Researcher: This site on a chordate 3-hydroxyacyl-CoA dehydrogenase combines a strand edge, which offers backbone hydrogen bonds, with helices bearing greasy side chains. How can a 77-residue minibinder satisfy both?

Target: MKLVEVIKTPMTSQKTFESLLDFSRALGKHPVACKDTPGFIVNRLLVPYLMEVVRLCERGEASKEDIDTAMKLGAGYPMGPFELLDYVGLDTTKFILDGWHEMDSKNPLFQPCPSLNKLVAEKKFGKKSGEGFYKYK

Starting binder: RSFAGFSIEEKVDIIMTVFEEYQAKNPLPLLPGTINIDADQLGELMEEMMEGMSPEEREEFLREVLEAFREYFERFQ

This is the structural model for those sequences.
Amino acid sequence: MKLVEVIKTPMTSQKTFESLLDFSRALGKHPVACKDTPGFIVNRLLVPYLMEVVRLCERGEASKEDIDTAMKLGAGYPMGPFELLDYVGLDTTKFILDGWHEMDSKNPLFQPCPSLNKLVAEKKFGKKSGEGFYKYK
Amino acid sequence: RSFAGFSIEEKVDIIMTVFEEYQAKNPLPLLPGTINIDADQLGELMEEMMEGMSPEEREEFLREVLEAFREYFERFQ
Repeated sequence: MKLVEVIKTPMTSQKTFESLLDFSRALGKHPVACKDTPGFIVNRLLVPYLMEVVRLCERGEASKEDIDTAMKLGAGYPMGPFELLDYVGLDTTKFILDGWHEMDSKNPLFQPCPSLNKLVAEKKFGKKSGEGFYKYK
Repeated sequence: RSFAGFSIEEKVDIIMTVFEEYQAKNPLPLLPGTINIDADQLGELMEEMMEGMSPEEREEFLREVLEAFREYFERFQ
């Protein structure tokens, strides 16, 4: 089943909101509600997590391979965080983070990540480009 | 602004255009298969388009919208 995030504001009528939930279910999707906040639910939580993963590695606290293994085995994640970054694209992730940083430059969760910026500058976007944090064929 | 002069097909095309533009302007969800829908933009648009429709017209319109979305998701799975 695929997720739909239904974005509402204080001006959204309950009738309209409930109709969109029903519409989403008719499409075979599982709807969840979210306010109009940057990144909604999945991106808003996942991007800061992925940046802290990169920062943990930047500090030399663990290798990217061991971090991926730990999250898969220890937290049951379907994909390790460095694998996920390479799968979704480092350029896409950087684009999102830069936009949030511009909106709220003092937020520590939205601070630029040097390792991410470097890889994107080198045109290493992840699996789609043949290299990101890992190398692909 | 009135949609009374538009066919159901034209209204569905506008809805799909608005939906697709929203997806393009908001960076794609990192996880495949996650969709974002703006309740005010899409929901209000559909309600405006249904203004003045008979119950039969409204039912046909909603069926056509559902079919357009189903076709969209099948192409981009």

Modeller: Every structure and binding effect here is computed, not measured. Each variant is compared with the parent sequence, the best binder so far. Swapped residues are the binder's, and the residues they touch are the target's.

Researcher: Leu28 grazes Asn43 and Ile96, and Pro29 grazes Asn43. Should Leu28Met/Pro29Ser go into affinity maturation?

Modeller: It is optional; predicted binding seems unaffected, so the parent stays. Met28 gains a backbone hydrogen bond to Asn43 and rests against Thr92, Phe95 and Ile96, without evident benefit.

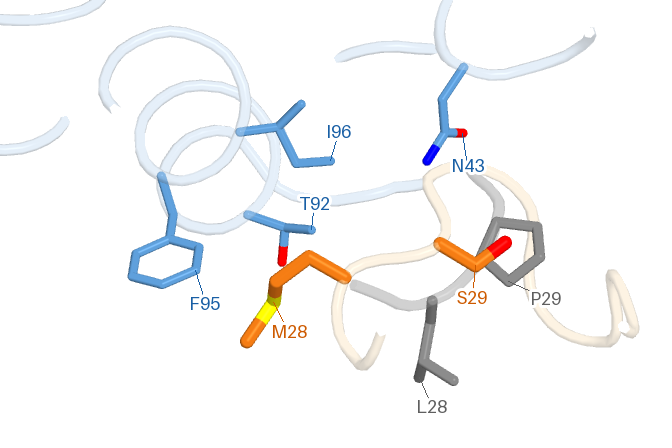
Leu28Met/Pro29Ser beside target Asn43, Thr92, Phe95 and Ile96, with old side chains gray, new ones orange and target residues blue. Throughout, dashed lines are the polar contacts of just the one model drawn; the text counts only contacts that most of the models share.

Researcher: Asn26 brushes Phe40, Ala39 pairs backbones with Ile7 and touches Lys8, and Phe69 lies against Phe23 and Leu27. Is Asn26Phe/Ala39Val/Phe69Leu an upgrade?

Modeller: No, it is a predicted downgrade, with no reliable placement on the target. Valine may crowd the strand's end, or leucine may cover the helix less well.

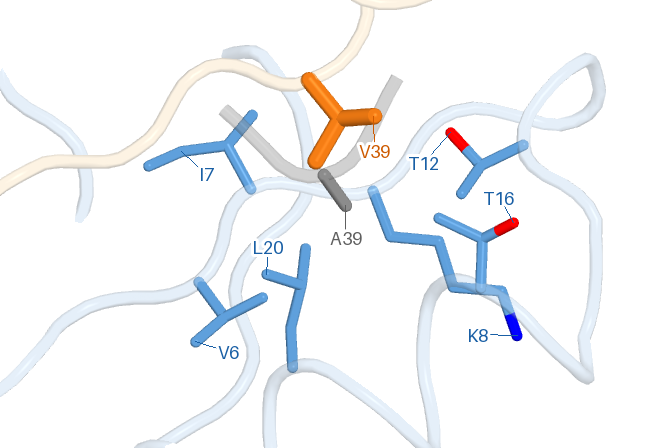
Ala39Val near target Ile7, Lys8 and Thr12.

Researcher: Leu28Met/Thr34Asp/Ile35Leu changes the loosely engaged Leu28, Thr34 against Leu3 and Glu5, and Ile35, which pairs backbones with both and touches Val4. Would it hold more firmly?

Modeller: No, less firmly in the prediction, and its position is uncertain. Aspartate beside target Glu5 may bring charge repulsion.

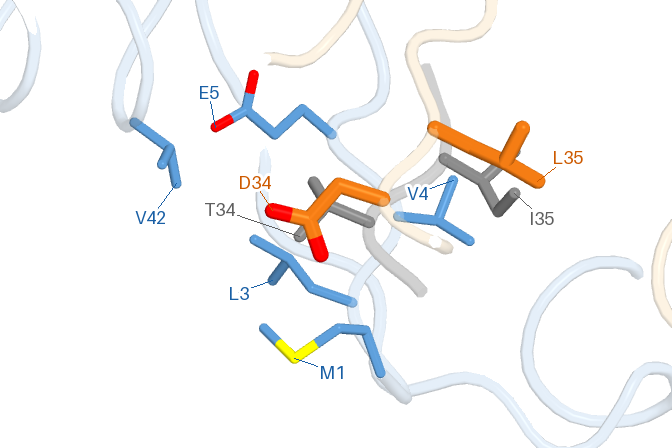
Thr34Asp/Ile35Leu near target Leu3, Val4 and Glu5.

Researcher: Leu30 touches Leu46 and Val88, with a backbone hydrogen bond to Asn43; Ile35 touches Val4, and Asn36 touches Phe40. Should Leu30Pro/Ile35Ala/Asn36Val go forward?

Modeller: It is optional; modelled binding is similar, and the parent stays. Pro30 meets Val42 and Leu46 but loses the hydrogen bond. Ala35 gives up Val4 while keeping its backbone pairing, and Val36 adds Ile7. Gains and losses may cancel.

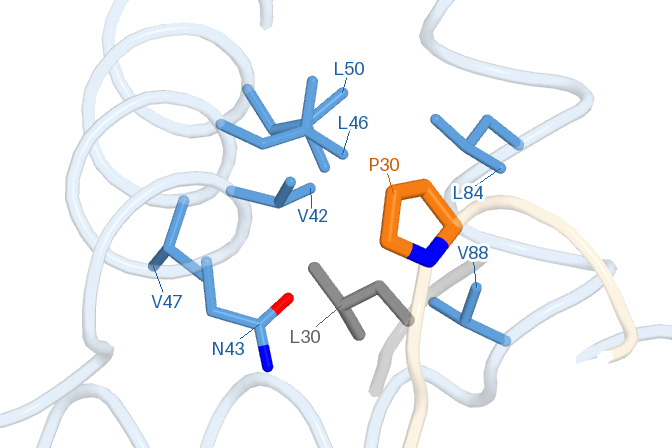
Leu30Pro near target Val42, Asn43, Leu46 and Val88.

Researcher: Tyr22 skims Ile7 and Phe40, Ala68 has no steady partner, and Arg70 hydrogen-bonds to Ala26's backbone. Is Tyr22Gln/Ala68Arg/Arg70Leu an upgrade?

Modeller: No, it is a predicted sideways move and is not kept. Gln22 and Arg68 make no lasting contact, while Leu70 leans on Leu27, perhaps offsetting the lost bond.

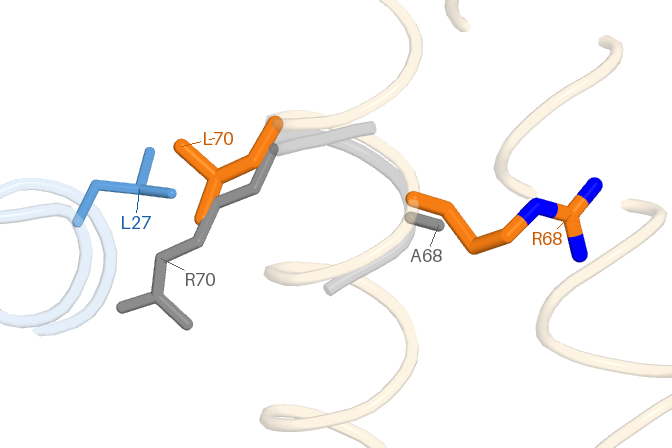
Ala68Arg/Arg70Leu near target Leu27, with the old binder overlaid on the new pose.

Researcher: Along the binder's strand, Ile35 touches Val4, Asn36 touches Phe40, and Asp38 grazes Ile7. Would Ile35Ala/Asn36Ile/Asp38Arg hold more firmly?

Modeller: Yes, a firmer hold is predicted, and this becomes the parent sequence. Ala35 keeps its backbone pairing, Ile36 spans Glu5, Ile7 and Phe40, and Arg38 lies on Ile7 and forms a salt bridge with target Asp36. A strand-favoring isoleucine and a complementary charge plausibly help, though neither is tested alone.

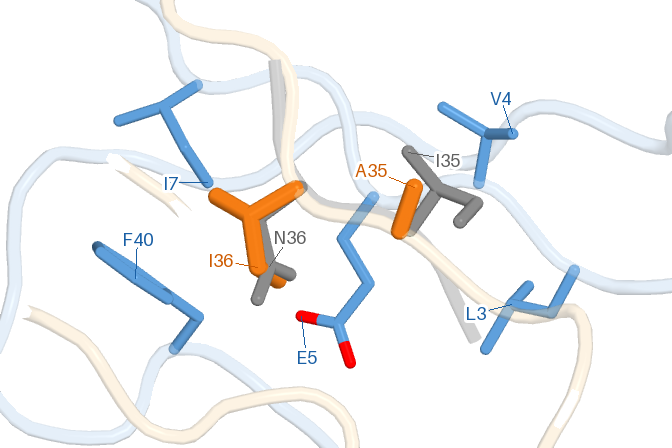
Ile35Ala/Asn36Ile near target Val4, Glu5, Ile7 and Phe40.

Researcher: Leu31 now lacks a steady partner, Gly43 skims Thr16 and Leu20, and Glu47 touches and hydrogen-bonds to Thr16. Should Leu31Phe/Gly43Tyr/Glu47Leu go forward?

Modeller: No; it seems to undermine predicted binding, leaving no trustworthy pose. Tyrosine may not fit glycine's space, and leucine's side chain cannot hydrogen-bond.

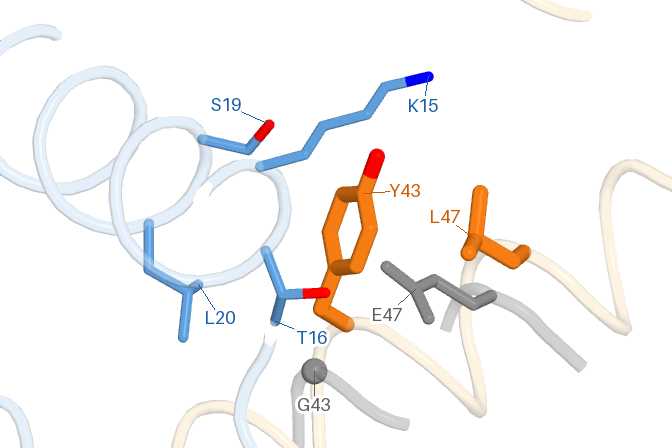
Gly43Tyr/Glu47Leu near target Thr16 and Leu20.

Researcher: Pro27 rests on Thr92, and Leu30 on Leu46 and Val88. Is Pro27Tyr/Leu30Gln an upgrade?

Modeller: No, it is a computed downgrade. Tyr27 hydrogen-bonds to Glu5 and touches Asn43, while Gln30 keeps only Val88. The new bond may not repay the loss of hydrophobic contact.

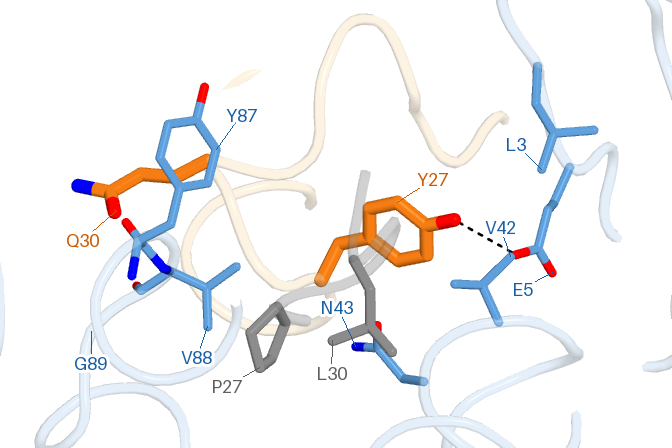
Pro27Tyr/Leu30Gln near target Glu5, Asn43 and Val88, with the old binder overlaid on the new pose.

Researcher: Asp40 sits against Thr9, and Glu44 brushes Thr16. Would Asp40Glu/Glu44Asp hold more firmly?

Modeller: No, far less firmly by prediction, with no dependable placement. Both charges are conserved, so side-chain length may matter, perhaps in the loop beside target Thr9.

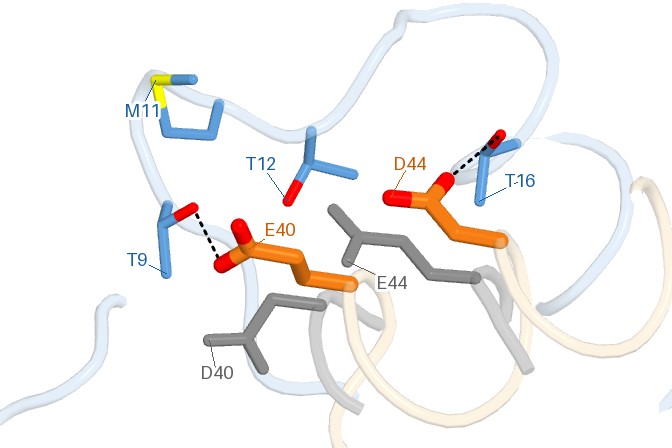
Asp40Glu/Glu44Asp near target Thr9, Thr12 and Thr16.

Researcher: Ile37 touches Val4 and Leu20 and pairs backbones with Glu5 and Ile7. Glu44 brushes Thr16, and Leu66 covers Phe23, Ala26 and Leu27. Should Ile37Met/Glu44Gln/Leu66Phe go forward?

Modeller: It is optional; predicted binding hardly moves, so the parent stays. Met37 and Phe66 preserve those contacts, and Met37 adds Phe23. Binder Val65 and Arg70 lose theirs, possibly evening things out.

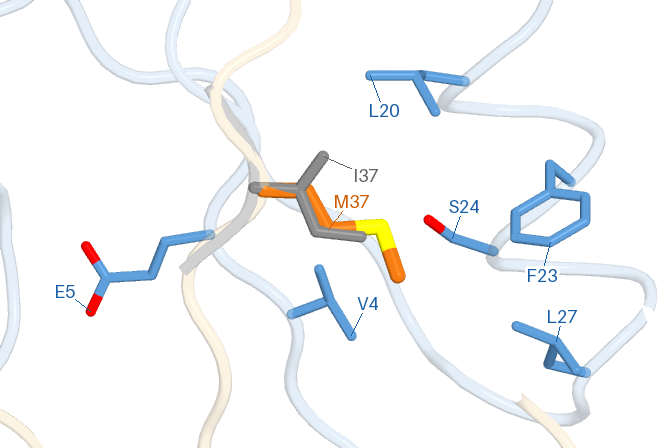
Ile37Met near target Val4, Leu20 and Phe23.

Researcher: Arg38 bridges to Asp36, Phe69 covers Phe23 and Leu27, and Arg70 bonds to Ala26. Is Arg38Glu/Phe69Gln/Arg70Lys an upgrade?

Modeller: No, it is a large predicted downgrade, and the complex is uncertain. Glutamate may repel target Asp36, while glutamine probably suits the greasy patch poorly.

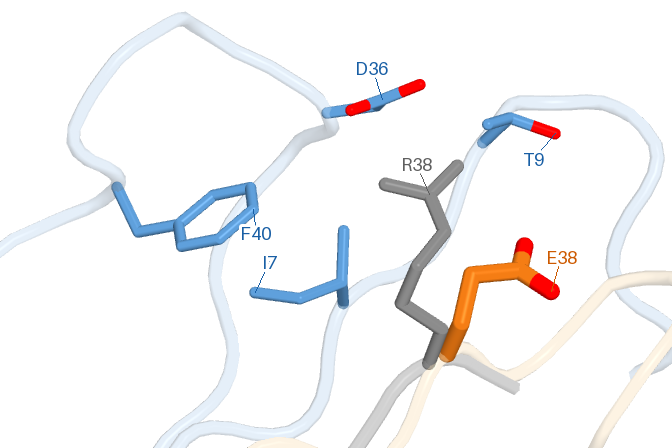
Arg38Glu near target Ile7 and Asp36.

Researcher: Leu30 touches Leu46 and Val88, Gly33 makes a backbone hydrogen bond to Lys29, and Val65 touches Phe23. Would Leu30Lys/Gly33Leu/Val65Arg hold more firmly?

Modeller: No, the modelled hold is far weaker, with no credible pose. Charges may be costly against these hydrophobic surfaces, and the loop may need glycine's flexibility.

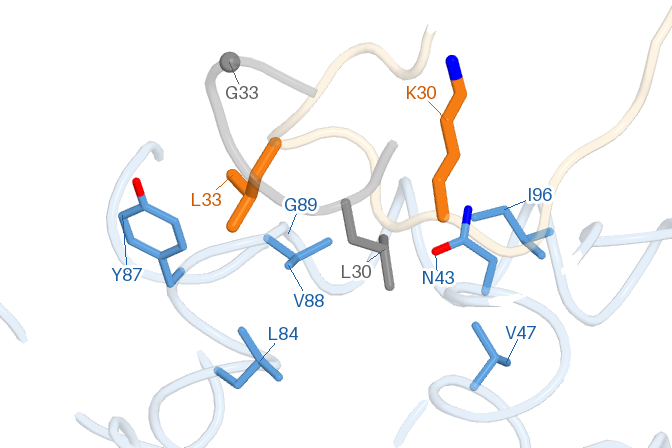
Leu30Lys/Gly33Leu near target Asn43, Tyr87 and Val88, with the variant overlaid on the earlier pose.

Researcher: Ile37 nestles against Val4 and Leu20, Asp40 meets Thr9, and Gln77 has no steady partner. Should Ile37Leu/Asp40Tyr/Gln77Met go forward?

Modeller: No; predicted binding falls sharply, and its contacts cannot be assigned. Altered branching in the strand or a bulky ring in the loop could be responsible.

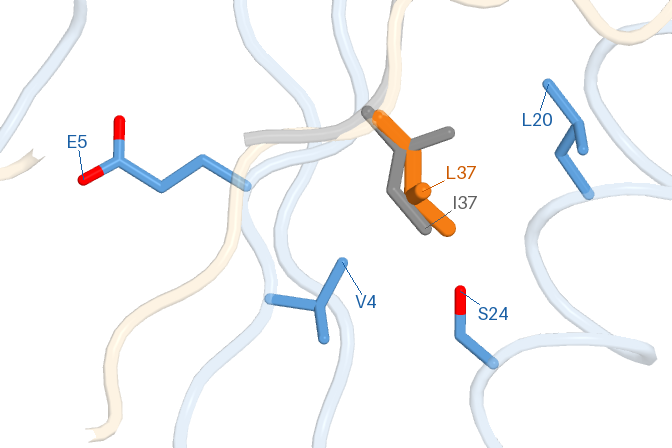
Ile37Leu near target Val4 and Leu20.

Researcher: Ile37Leu/Ala39Gly/Gly43Ser changes that same isoleucine, plus Ala39, which bonds to Ile7 and touches Thr12, and Gly43, which skims Thr16 and Leu20. Is it an upgrade?

Modeller: No, it is a steep predicted downgrade, without a reliable pose. Two poor variants share Leu37, whereas Met37 is tolerated, so leucine's shape may fit badly. The accompanying swaps leave that unproven.

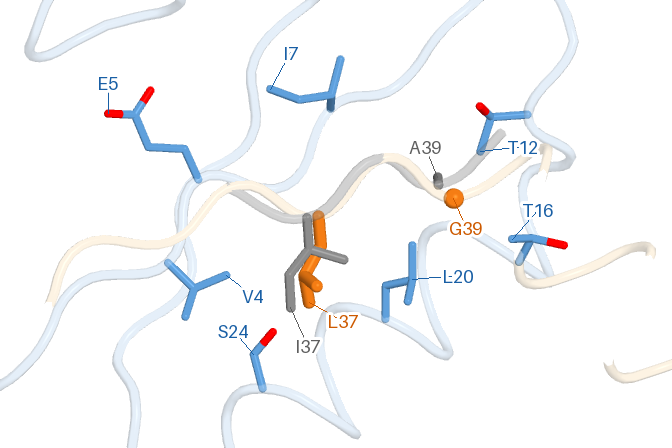
Ile37Leu/Ala39Gly near target Val4, Ile7, Thr12 and Leu20.

Researcher: Glu47 touches and bonds to Thr16, and Leu66 covers Phe23, Ala26 and Leu27. Would Glu47Asp/Leu66Ile hold more firmly?

Modeller: Yes, more firmly by prediction, making it the parent sequence. Asp47 keeps just the hydrogen bond, and Ile66 keeps Phe23 and Leu27. These contacts do not explain the gain.

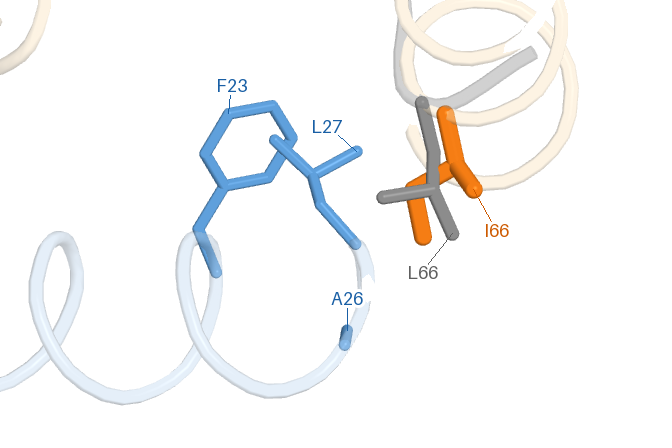
Leu66Ile near target Phe23, Ala26 and Leu27.

Researcher: Ile15 has no steady target contact, Leu28 now rests on Asn43, and Val65 on Phe23. Should Ile15Ala/Leu28Met/Val65Leu go forward?

Modeller: Yes; it seems to boost predicted binding and becomes the parent. Ala15 still has no partner, Met28 only grazes Glu5, Val42 and Asn43, and Leu65 stays on Phe23. The contacts offer no clear reason.

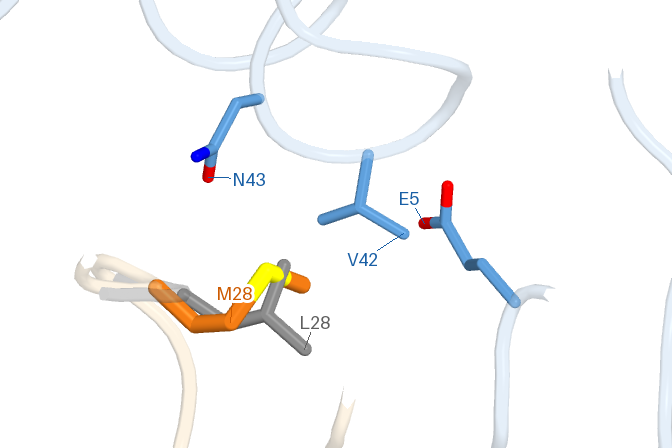
Leu28Met near target Glu5, Val42 and Asn43.

Researcher: Pro29 now touches Asn43 and Val88, Leu31 touches Tyr87, and Pro32 brushes Met1 and Tyr87. Is Pro29Ser/Leu31Lys/Pro32Leu an upgrade?

Modeller: Yes, it is a large predicted upgrade and is carried forward. Ser29 hydrogen-bonds to Asn43, Lys31 lies against Tyr87 and Val88 with a backbone hydrogen bond to Tyr87, and Leu32 meets Val88. Binder Met28 also settles onto Asn43, Val47 and Val88. Removing two rigid prolines may let this helix reseat itself, though no swap can be credited alone.

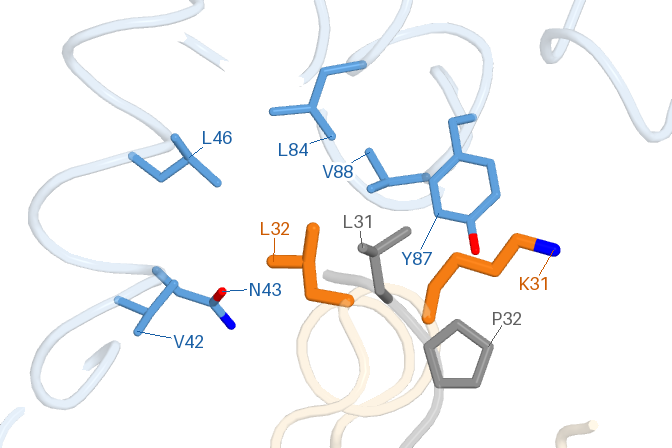
Leu31Lys/Pro32Leu near target Tyr87 and Val88, with the old binder overlaid on the new pose.

Researcher: Thr34 touches Leu3 and Glu5, while Leu62 and Glu64 lack steady partners. Would Thr34Val/Leu62Met/Glu64Gln hold more firmly?

Modeller: No, the expected hold is about as firm as before, so the parent stays. Val34, shaped like threonine, keeps the same contacts. Met62 reaches Phe23, which may be well covered already.

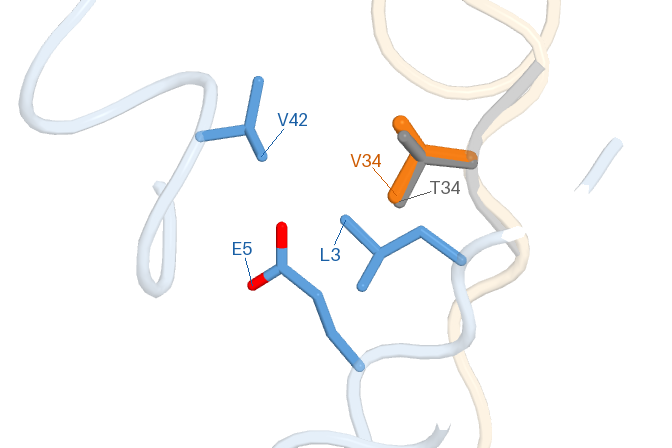
Thr34Val near target Leu3 and Glu5.

Researcher: Which design is best overall?

Modeller: The one combining Ile35Ala/Asn36Ile/Asp38Arg, Glu47Asp/Leu66Ile, Ile15Ala/Leu28Met/Val65Leu and Pro29Ser/Leu31Lys/Pro32Leu. Its interface is confidently modelled, and its predicted binding is far better than the starting binder's.

Final binder: RSFAGFSIEEKVDIAMTVFEEYQAKNPMSLKLGTAIIRADQLGELMDEMMEGMSPEEREEFLRELIEAFREYFERFQ

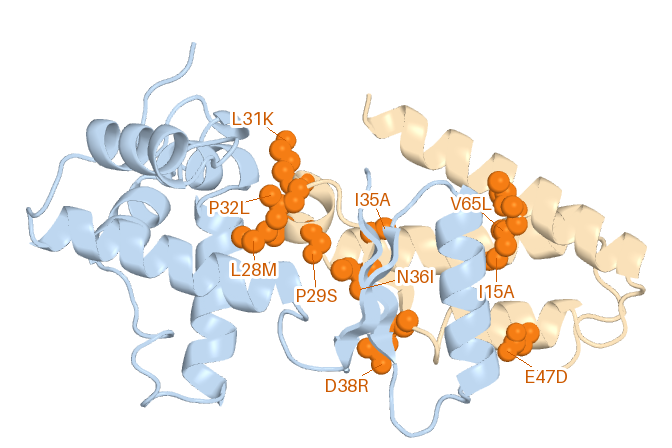
The final complex, with the target pale blue, the binder pale orange and side chains that differ from the start as orange spheres.

Researcher: What does this target want from a binder?

Modeller: The predictions favor three contact regions. First, binder positions 35, 37 and 39 pair backbones with target Leu3, Glu5 and Ile7. Alanine suffices at 35, isoleucine suits 36 and 37, and arginine at 38 complements target Asp36. Nearby, short acidic side chains at 40 and 47 meet target Thr9 and Thr16.

Second, hydrophobic side chains at binder 46, 65, 66 and 69 cover the patch around target Phe23 and Leu27.

Third, binder 28 to 32 engage target Asn43, Tyr87 and Val88, best with hydrophobic residues at 28 and 32, serine at 29 and lysine at 31.

The predictions disfavor variants that put acids beside target Glu5 or Asp36, polar or charged residues at binder 30, 65 or 69, leucine at 37, replacements for Ala39, or larger side chains at 33, 40 and 43. Each warning comes from combined swaps, so the blame at any one position remains an inference.